# Reshaping a nanobody against a tail fiber assembly protein

Target, a tail fiber assembly protein: MQLSFFNFTEYNPQRTAETLPLIKQGVVFIKDNNGNDWRKLAKELAKNKELVHYIVVDKYNAVAAYANDPTLLFPVNCDLYIVESVPVDKFADCYYEWSYVNGKFVKHSELQKVIAEERLQEEQAWVEGQLDTEEDEERIIALHKFRADLLLLVMSDAPHIDWPVRP

Starting nanobody: QVQLVETGGGLVQAGGSLRLSCAASGNTMHWHFMGWFRQAPGKQRELVAAITSMMFDKYADSVKGRFTISRDNTKGSVYLQMNSLKPEDTAVYYCAAHSKPRKRTGIYYWGRGTQVTVSS

Co-folded model of the target and the binder:
């Protein structure tokens, strides 16, 4: 079973006895990169009565929608994934707090924290490098203050961290 | 401001039919779900039927085969054809619409309700 469907975009369907009433009623037709029409795909996917998790993931990797019944979804300008598990119970109530990156769920607060921690390591390496070669006493004092200020940062405050300015 | 107005309610004998109509403002593709709920005196409001913008519908078990929901995305309207009406269908019927999944930024919009009374 295909577990992912990428980049659903709007298209104009052929006018047939099946599509004309839907067009008249204002249905917007979308298909993925392989030409799979969403209405047809959702009906086929819904035949699976086992508990299955469908997630809609936007171009920024955020989970934009979630359902166990794919006919409840409209993945326009998004990707659709079928996943065997979700990161927390009652995911339908909180899916929008999560991103889906390289097959893994990352809570938005945790993603911002990881980004902040990587920046902290970069700034710490930079200041140590500067202190290794700096001879000006006034700048050495500023570099020590900068290094000390980095140690006071709280990464769980990301993305709202007051980064000290490099001297 | 969004407003939903129901029409088509009234008194009908058992076995009869009514057609409810409701319109909501705005572009129809912004309404994720449209549907009908009902509330009888002393009871909780319950879902009767819902339909998505892709025309996927669902029904309460008590009305399957008797009621048909439909919508027109171009008009922002939803309809409920009620056939083979029973006295237990007596209730105030409410139109509802929701632009986004519950618990993000979307909110439910509700109509004022229309009375349906089914006599023996």
């Amino acid at each position: 079973m295909q577990l992912s469907f990428f980049n659903f975009t709007e298209y104009n369907p052929q006018r047939t006895a099946e599509t004309l009433p839907l067009i008249k009623q204002g249905v917007v037709f979308i298909k993925d990169n392989n030409g799979n029409d969403w209405r047809k795909l959702a009906k086929e996917l819904a035949k699976n009565k086992e508990l299955v998790h469908y997630i809609v993931v936007d171009k920024y990797n955020a989970v934009a929608a979630y359902a166990n019944d794919p006919t409840l979804l409209f993945p326009v300008n998004c990707d659709l994934y079928i996943v065997e598990s979700v990161p927390v119970d009652k995911f339908a109530d909180c899916y929008y707090e999560w991103s889906y990156v390289n097959g893994k769920f990352v809570k938005h607060s945790e993603l911002q924290k990881v980004i902040a921690e990587e920046r902290l390591q970069e700034e710490q390496a930079w200041v140590e490098g500067q202190l290794d070669t700096e001879e000006d006493e006034e700048r050495i004092i500023a570099l020590h203050k900068f290094r000390a200020d980095l140690l006071l940062l709280v990464m769980s405050d990301a993305p709202h961290i007051d980064w000290p300015v490099r001297p | 401001q969004v407003q939903l107005v129901e029409t088509g309610g009234g008194l009908v004998q058992a076995g009869g039919s009514l057609r409810l109509s409701c319109a909501a403002s705005g572009n129809t593709m912004h309404w994720h779900f449209m549907g009908w709920f009902r509330q009888a005196p002393g009871k909780q409001r319950e879902l009767v039927a819902a339909i998505t913008s892709m025309m996927f519908d669902k029904y309460a078990d008590s009305v399957k085969g008797r009621f048909t929901i439909s919508r027109d995305n171009t008009k922002g309207s939803v309809y409920l054809q009620m056939n083979s009406l029973k006295p237990e269908d007596t209730a105030v019927y409410y139109c509802a619409a929701h632009s986004k999944p519950r618990k993000r930024t979307g909110i439910y919009y509700w109509g004022r309700g229309t009375q349906v009374t089914v006599s023996s």

Numbering runs sequentially along each chain, not by an antibody scheme. Structures and binding effects alike are computed estimates, not measurements.

Initially, the binder's CDR2 loop supplies most contacts: M54 lies against target V27, R39 and F74, M55 against target L22, Q25 and V27, and F56 against target R39, A42, K43 and T71. In CDR1, H32 and F33 meet target L72, while framework N73 hydrogen-bonds to target Q25 and G26.

Each design modifies the baseline, the best so far. Residues belong to the binder unless marked as the target's.

## M29S/S53L/M55G/R104T

What does M29S/S53L/M55G/R104T do across the three loops?

Prediction: Affinity falls sharply, and no reliable pose emerges. Only M55 was well packed, so removing its side chain may cost most.

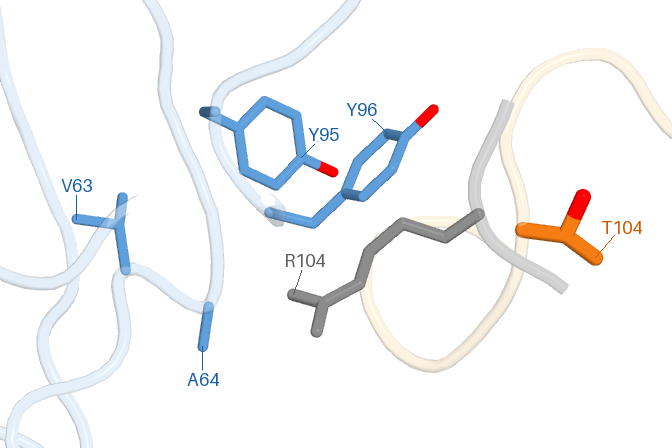
R104T overlaid on the earlier pose near target A64 and Y95, with old side chains gray, new ones orange and target residues blue. These views use one predicted model apiece and draw its polar contacts as dashes; some don't hold up in repeat predictions, and the text doesn't count them.

## H32T/K100H/P101L/R104Y

How does H32T/K100H/P101L/R104Y fare?

Prediction: Affinity rises, making this the baseline. Where K100 had no lasting contact, H100 brushes target A64, A65, Y66, L72 and Y95. L101 grazes target A64, and Y104 is free. Yet positions 32 and 33 lose their bond and packing with target L72, so contacts hardly explain the gain.

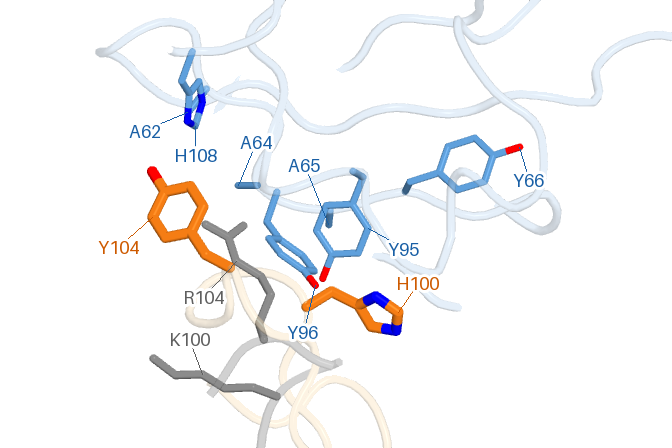
R104Y and K100H near target A64, Y66 and Y95.

## T32S/T52I/S53A/F56Q

What follows from T32S/T52I/S53A/F56Q in CDR1 and CDR2?

Prediction: Affinity falls steeply, leaving the pose uncertain. T52 rested on target L72, and F56 on target R39, K43 and T71. Glutamine may poorly replace a ring lying along the hydrocarbon stems of arginine and lysine.

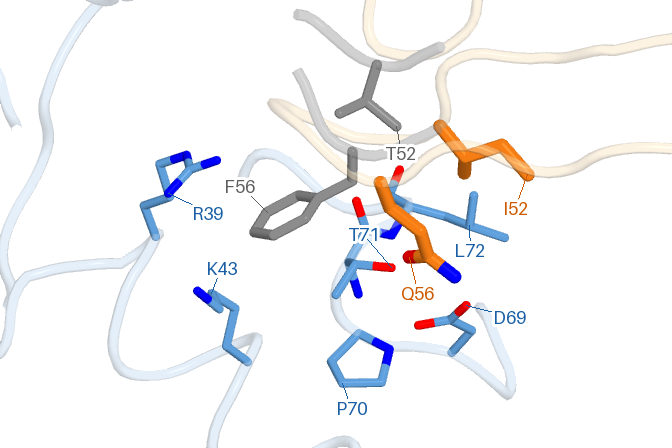
F56Q and T52I overlaid on the earlier pose, near target R39, K43 and L72.

## S53L/M54A/G106P

Where does S53L/M54A/G106P lead?

Prediction: Affinity rises, and the baseline takes these swaps. Serine 53 only grazed the target; leucine packs against hydrophobic target V28 and F74 and forms a backbone-to-backbone hydrogen bond with the former. A54 retains its backbone bond to target R39, perhaps leaving leucine room. Unlike glycine, P106 engages target A64 and Y95. The pose shifts, bringing K58 onto target L72 and releasing N73's hold on target Q25.

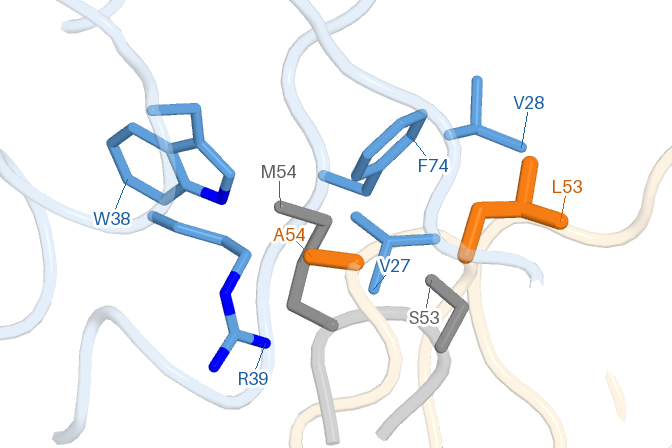
M54A and S53L beside target V28, R39 and F74.

## M55G/K58H/R102V

What happens with M55G/K58H/R102V?

Prediction: Affinity falls. Glycine gives up methionine's packing along target Q25, G26 and V27. H58 trades a salt bridge with target D69 for hydrogen bonds to target T71, while position 102 loses only glancing contacts. Either larger change could be responsible.

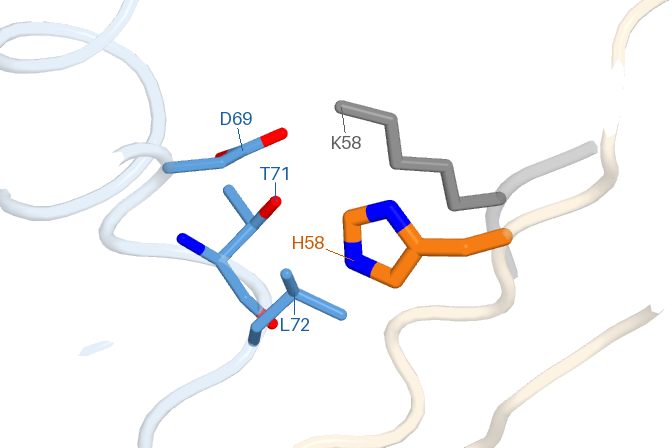
K58H beside target D69, T71 and L72.

## F56Y/H98Q/P106V/Y108F

How does the interface take F56Y/H98Q/P106V/Y108F?

Prediction: Affinity falls. Y56 bonds to the backbone of target R39 but stops packing on target A42 and K43. Q98 keeps histidine's bond to target A64 but lets go of target A65 and Y95, and V106 detaches. These losses probably outweigh the new bond.

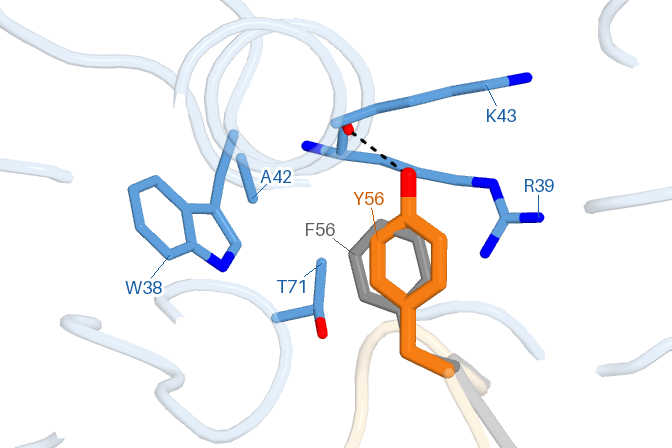
F56Y among target R39, A42, K43 and T71.

## T52D/M55G/H98N/R102T

What comes of T52D/M55G/H98N/R102T?

Prediction: There is a large fall in affinity. The pose moves, D52 leaves target L72, and G55 again sheds packing. N98, perhaps too short, loses histidine's bonds to target A64 and Y95. K58's salt bridge also breaks.

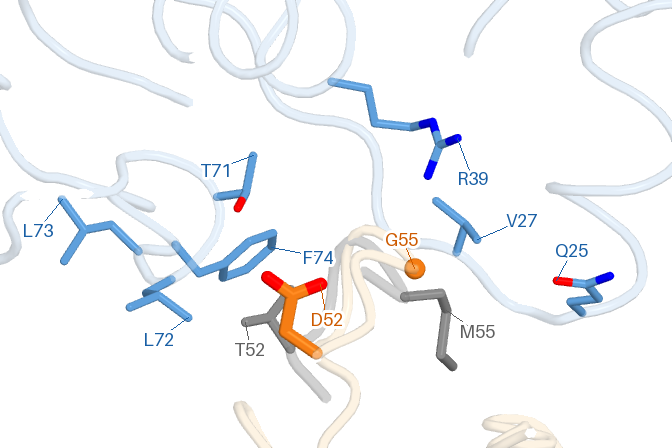
M55G and T52D near target V27, T71 and L72.

## T32R/R102Q/I107W/Y108F

What is the effect of T32R/R102Q/I107W/Y108F?

Prediction: Affinity falls heavily. R32 keeps threonine's contact with target F74 and adds target V76, but W107 loses isoleucine's packing on target Y96, and H98 and H100 each lose a hydrogen bond. A CDR1 gain apparently cannot offset a loosened CDR3.

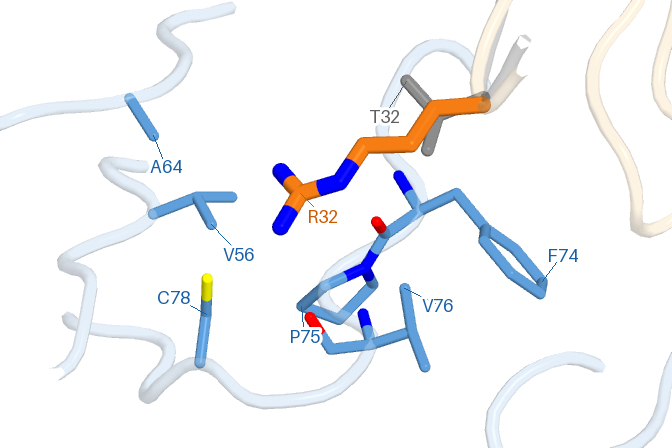
T32R near target F74, P75 and V76.

## T32M/A50I/P106V/I107M

How do the hydrophobic swaps T32M/A50I/P106V/I107M perform?

Prediction: Affinity falls a long way. M32 still meets target F74, but positions 106 and 107 leave target A64, Y95 and Y96. The pose shifts, breaking the bonds from L53 to target V28 and H98 to target A64. Hydrophobicity alone seems insufficient.

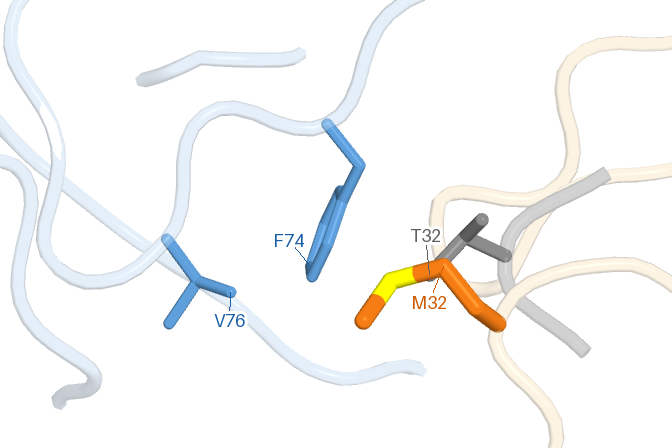
T32M beside target F74 and V76.

## T52D/K58N/H100G/R102V

What should we expect from T52D/K58N/H100G/R102V?

Prediction: Affinity holds about level, and the baseline stays. Positions 52 and 58 release target L72, and glycine abandons H100's niche among target V56, A64, P75, V76 and C78. In a shifted pose, V102 packs on target A65, L72 and L73, while L101 and K103 form backbone bonds to target F74 and L72, respectively, plausibly compensating.

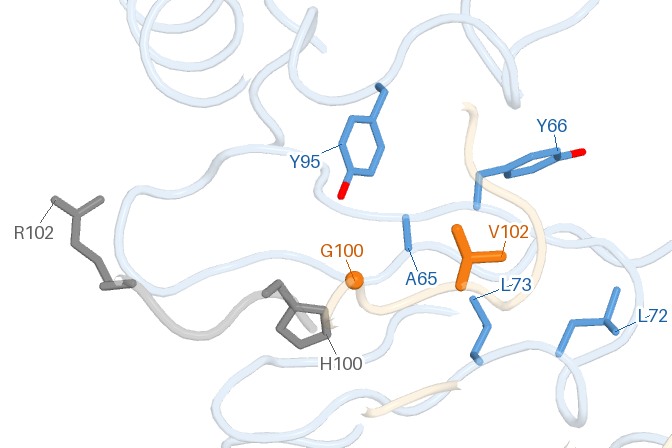
H100G and R102V near target A65, L72 and L73, with the old binder overlaid on the new pose.

## L53I/A54D/F56Y/Y108F

What does L53I/A54D/F56Y/Y108F bring?

Prediction: Affinity falls sharply, with no dependable pose. L53 and A54 both packed on target F74. Branching nearer the backbone at 53, or a charge beside that ring at 54, could spoil the fit.

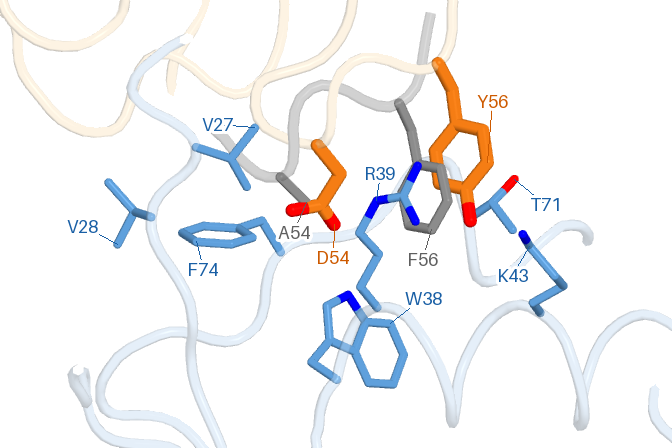
A54D and F56Y near target R39, K43 and F74.

## F56W/K58Y/H98Q/H100L

How is F56W/K58Y/H98Q/H100L received?

Prediction: Affinity falls far below the baseline, and placement is uncertain. Larger rings may crowd target T71 and L72, while leucine cannot supply a side-chain hydrogen bond to target F74's backbone as H100 did.

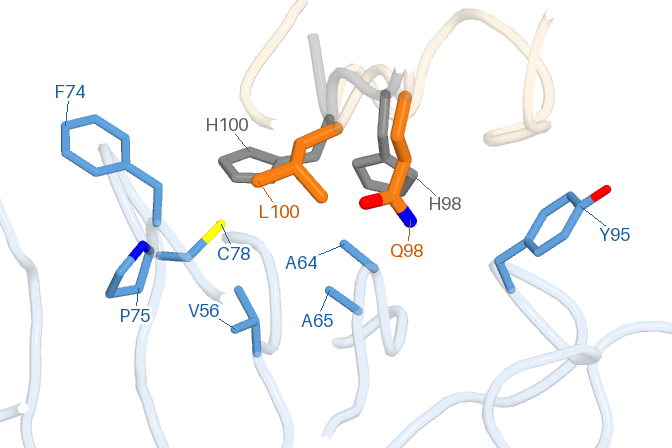
H100L and H98Q near target A64, F74 and Y95.

## A50M/L53T/H98Y

And A50M/L53T/H98Y?

Prediction: A steep fall in affinity comes without a trustworthy pose. Threonine offers less hydrophobic surface to target V28 and F74, and tyrosine may not fit where H98 bonded to target A64.

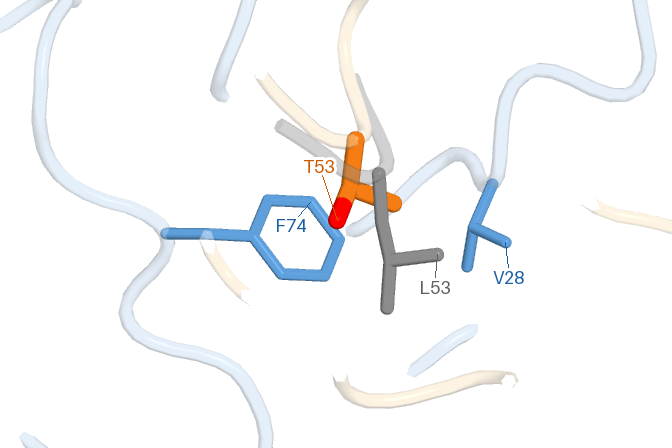
L53T beside target V28 and F74.

## T52F/H98D/H100G/P106D

What results from T52F/H98D/H100G/P106D?

Prediction: Affinity falls greatly, and no pose is convincing. H98, H100 and P106 all touched target A64, a nonpolar spot that probably suits aspartates poorly. F52 adds bulk where threonine met target L72.

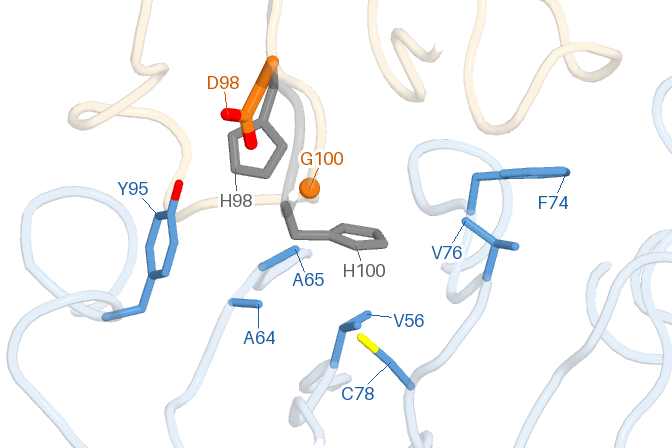
H100G and H98D overlaid on the earlier pose, near target A64, F74 and Y95.

## F56Q/K58M/H100M/R102S

Where does F56Q/K58M/H100M/R102S land?

Prediction: Affinity falls markedly, with the pose unresolved. The swaps remove F56's ring, the charge paired with target D69, and the histidine bonded to target F74; their separate costs are unknown.

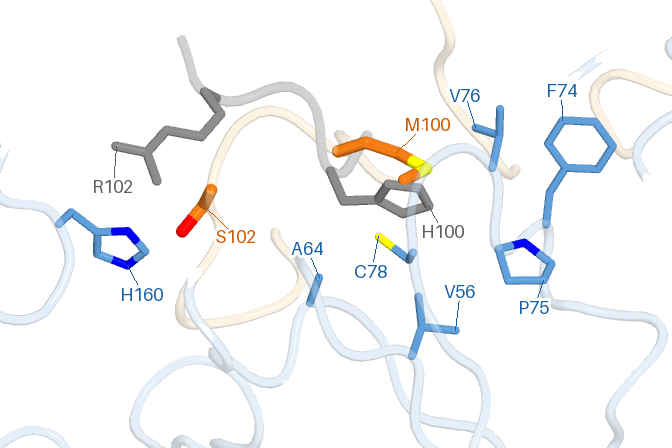
H100M and R102S overlaid on the earlier pose, near target A64, F74 and H160.

## T28I/K58H/R102V/P106R

What changes with T28I/K58H/R102V/P106R?

Prediction: Affinity rises, giving a new baseline. H58 replaces the salt bridge with packing and a hydrogen bond at target T71, still touching target L72. I107 gains target D93, though H98 loses its bond to target Y95. I28 and V102 make no lasting contact, and R106 merely brushes target Y96, so the gain is only partly explained. K58H/R102V previously lost ground alongside M55G, which points toward the glycine as that design's problem.

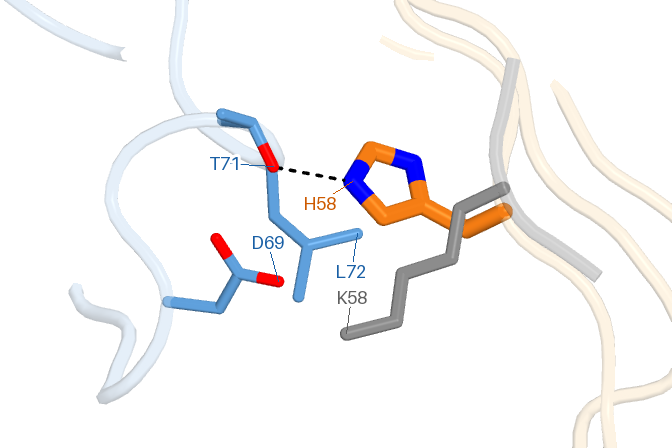
K58H against target D69, T71 and L72.

## What the target wants

The best design combines H32T/K100H/P101L/R104Y, S53L/M54A/G106P and T28I/K58H/R102V/P106R, the last overwriting P106. Its predicted affinity is far above the start's, with a confidently modelled interface.

Final nanobody: QVQLVETGGGLVQAGGSLRLSCAASGNIMHWTFMGWFRQAPGKQRELVAAITLAMFDHYADSVKGRFTISRDNTKGSVYLQMNSLKPEDTAVYYCAAHSHLVKYTRIYYWGRGTQVTVSS

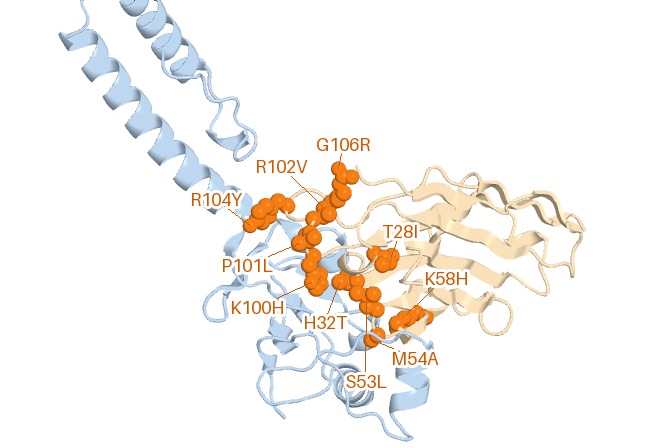
The final complex, with the target pale blue, the binder pale orange and changed side chains as orange spheres.

Swaps always came in groups, so individual preferences are inferences. In CDR2, the predictions favor leucine at 53 against target V28 and F74, a small neighbor at 54, methionine at 55 along target Q25 to V27, and phenylalanine at 56 against target R39, A42 and K43. Histidine suits 58 at target T71, with compact threonines at 32 and 52 meeting target F74 and L72, respectively.

In CDR3, they favor histidines at 98 and 100, bonding to the backbones of target A64 and F74, and isoleucine at 107 against target D93, Y95 and Y96. Losing H100 was tolerated only when the loop found another arrangement.

They disfavor glycine at 55 and every tested replacement of F56, H98 or I107, and they rate added contacts poorly when these come at the expense of the existing grip.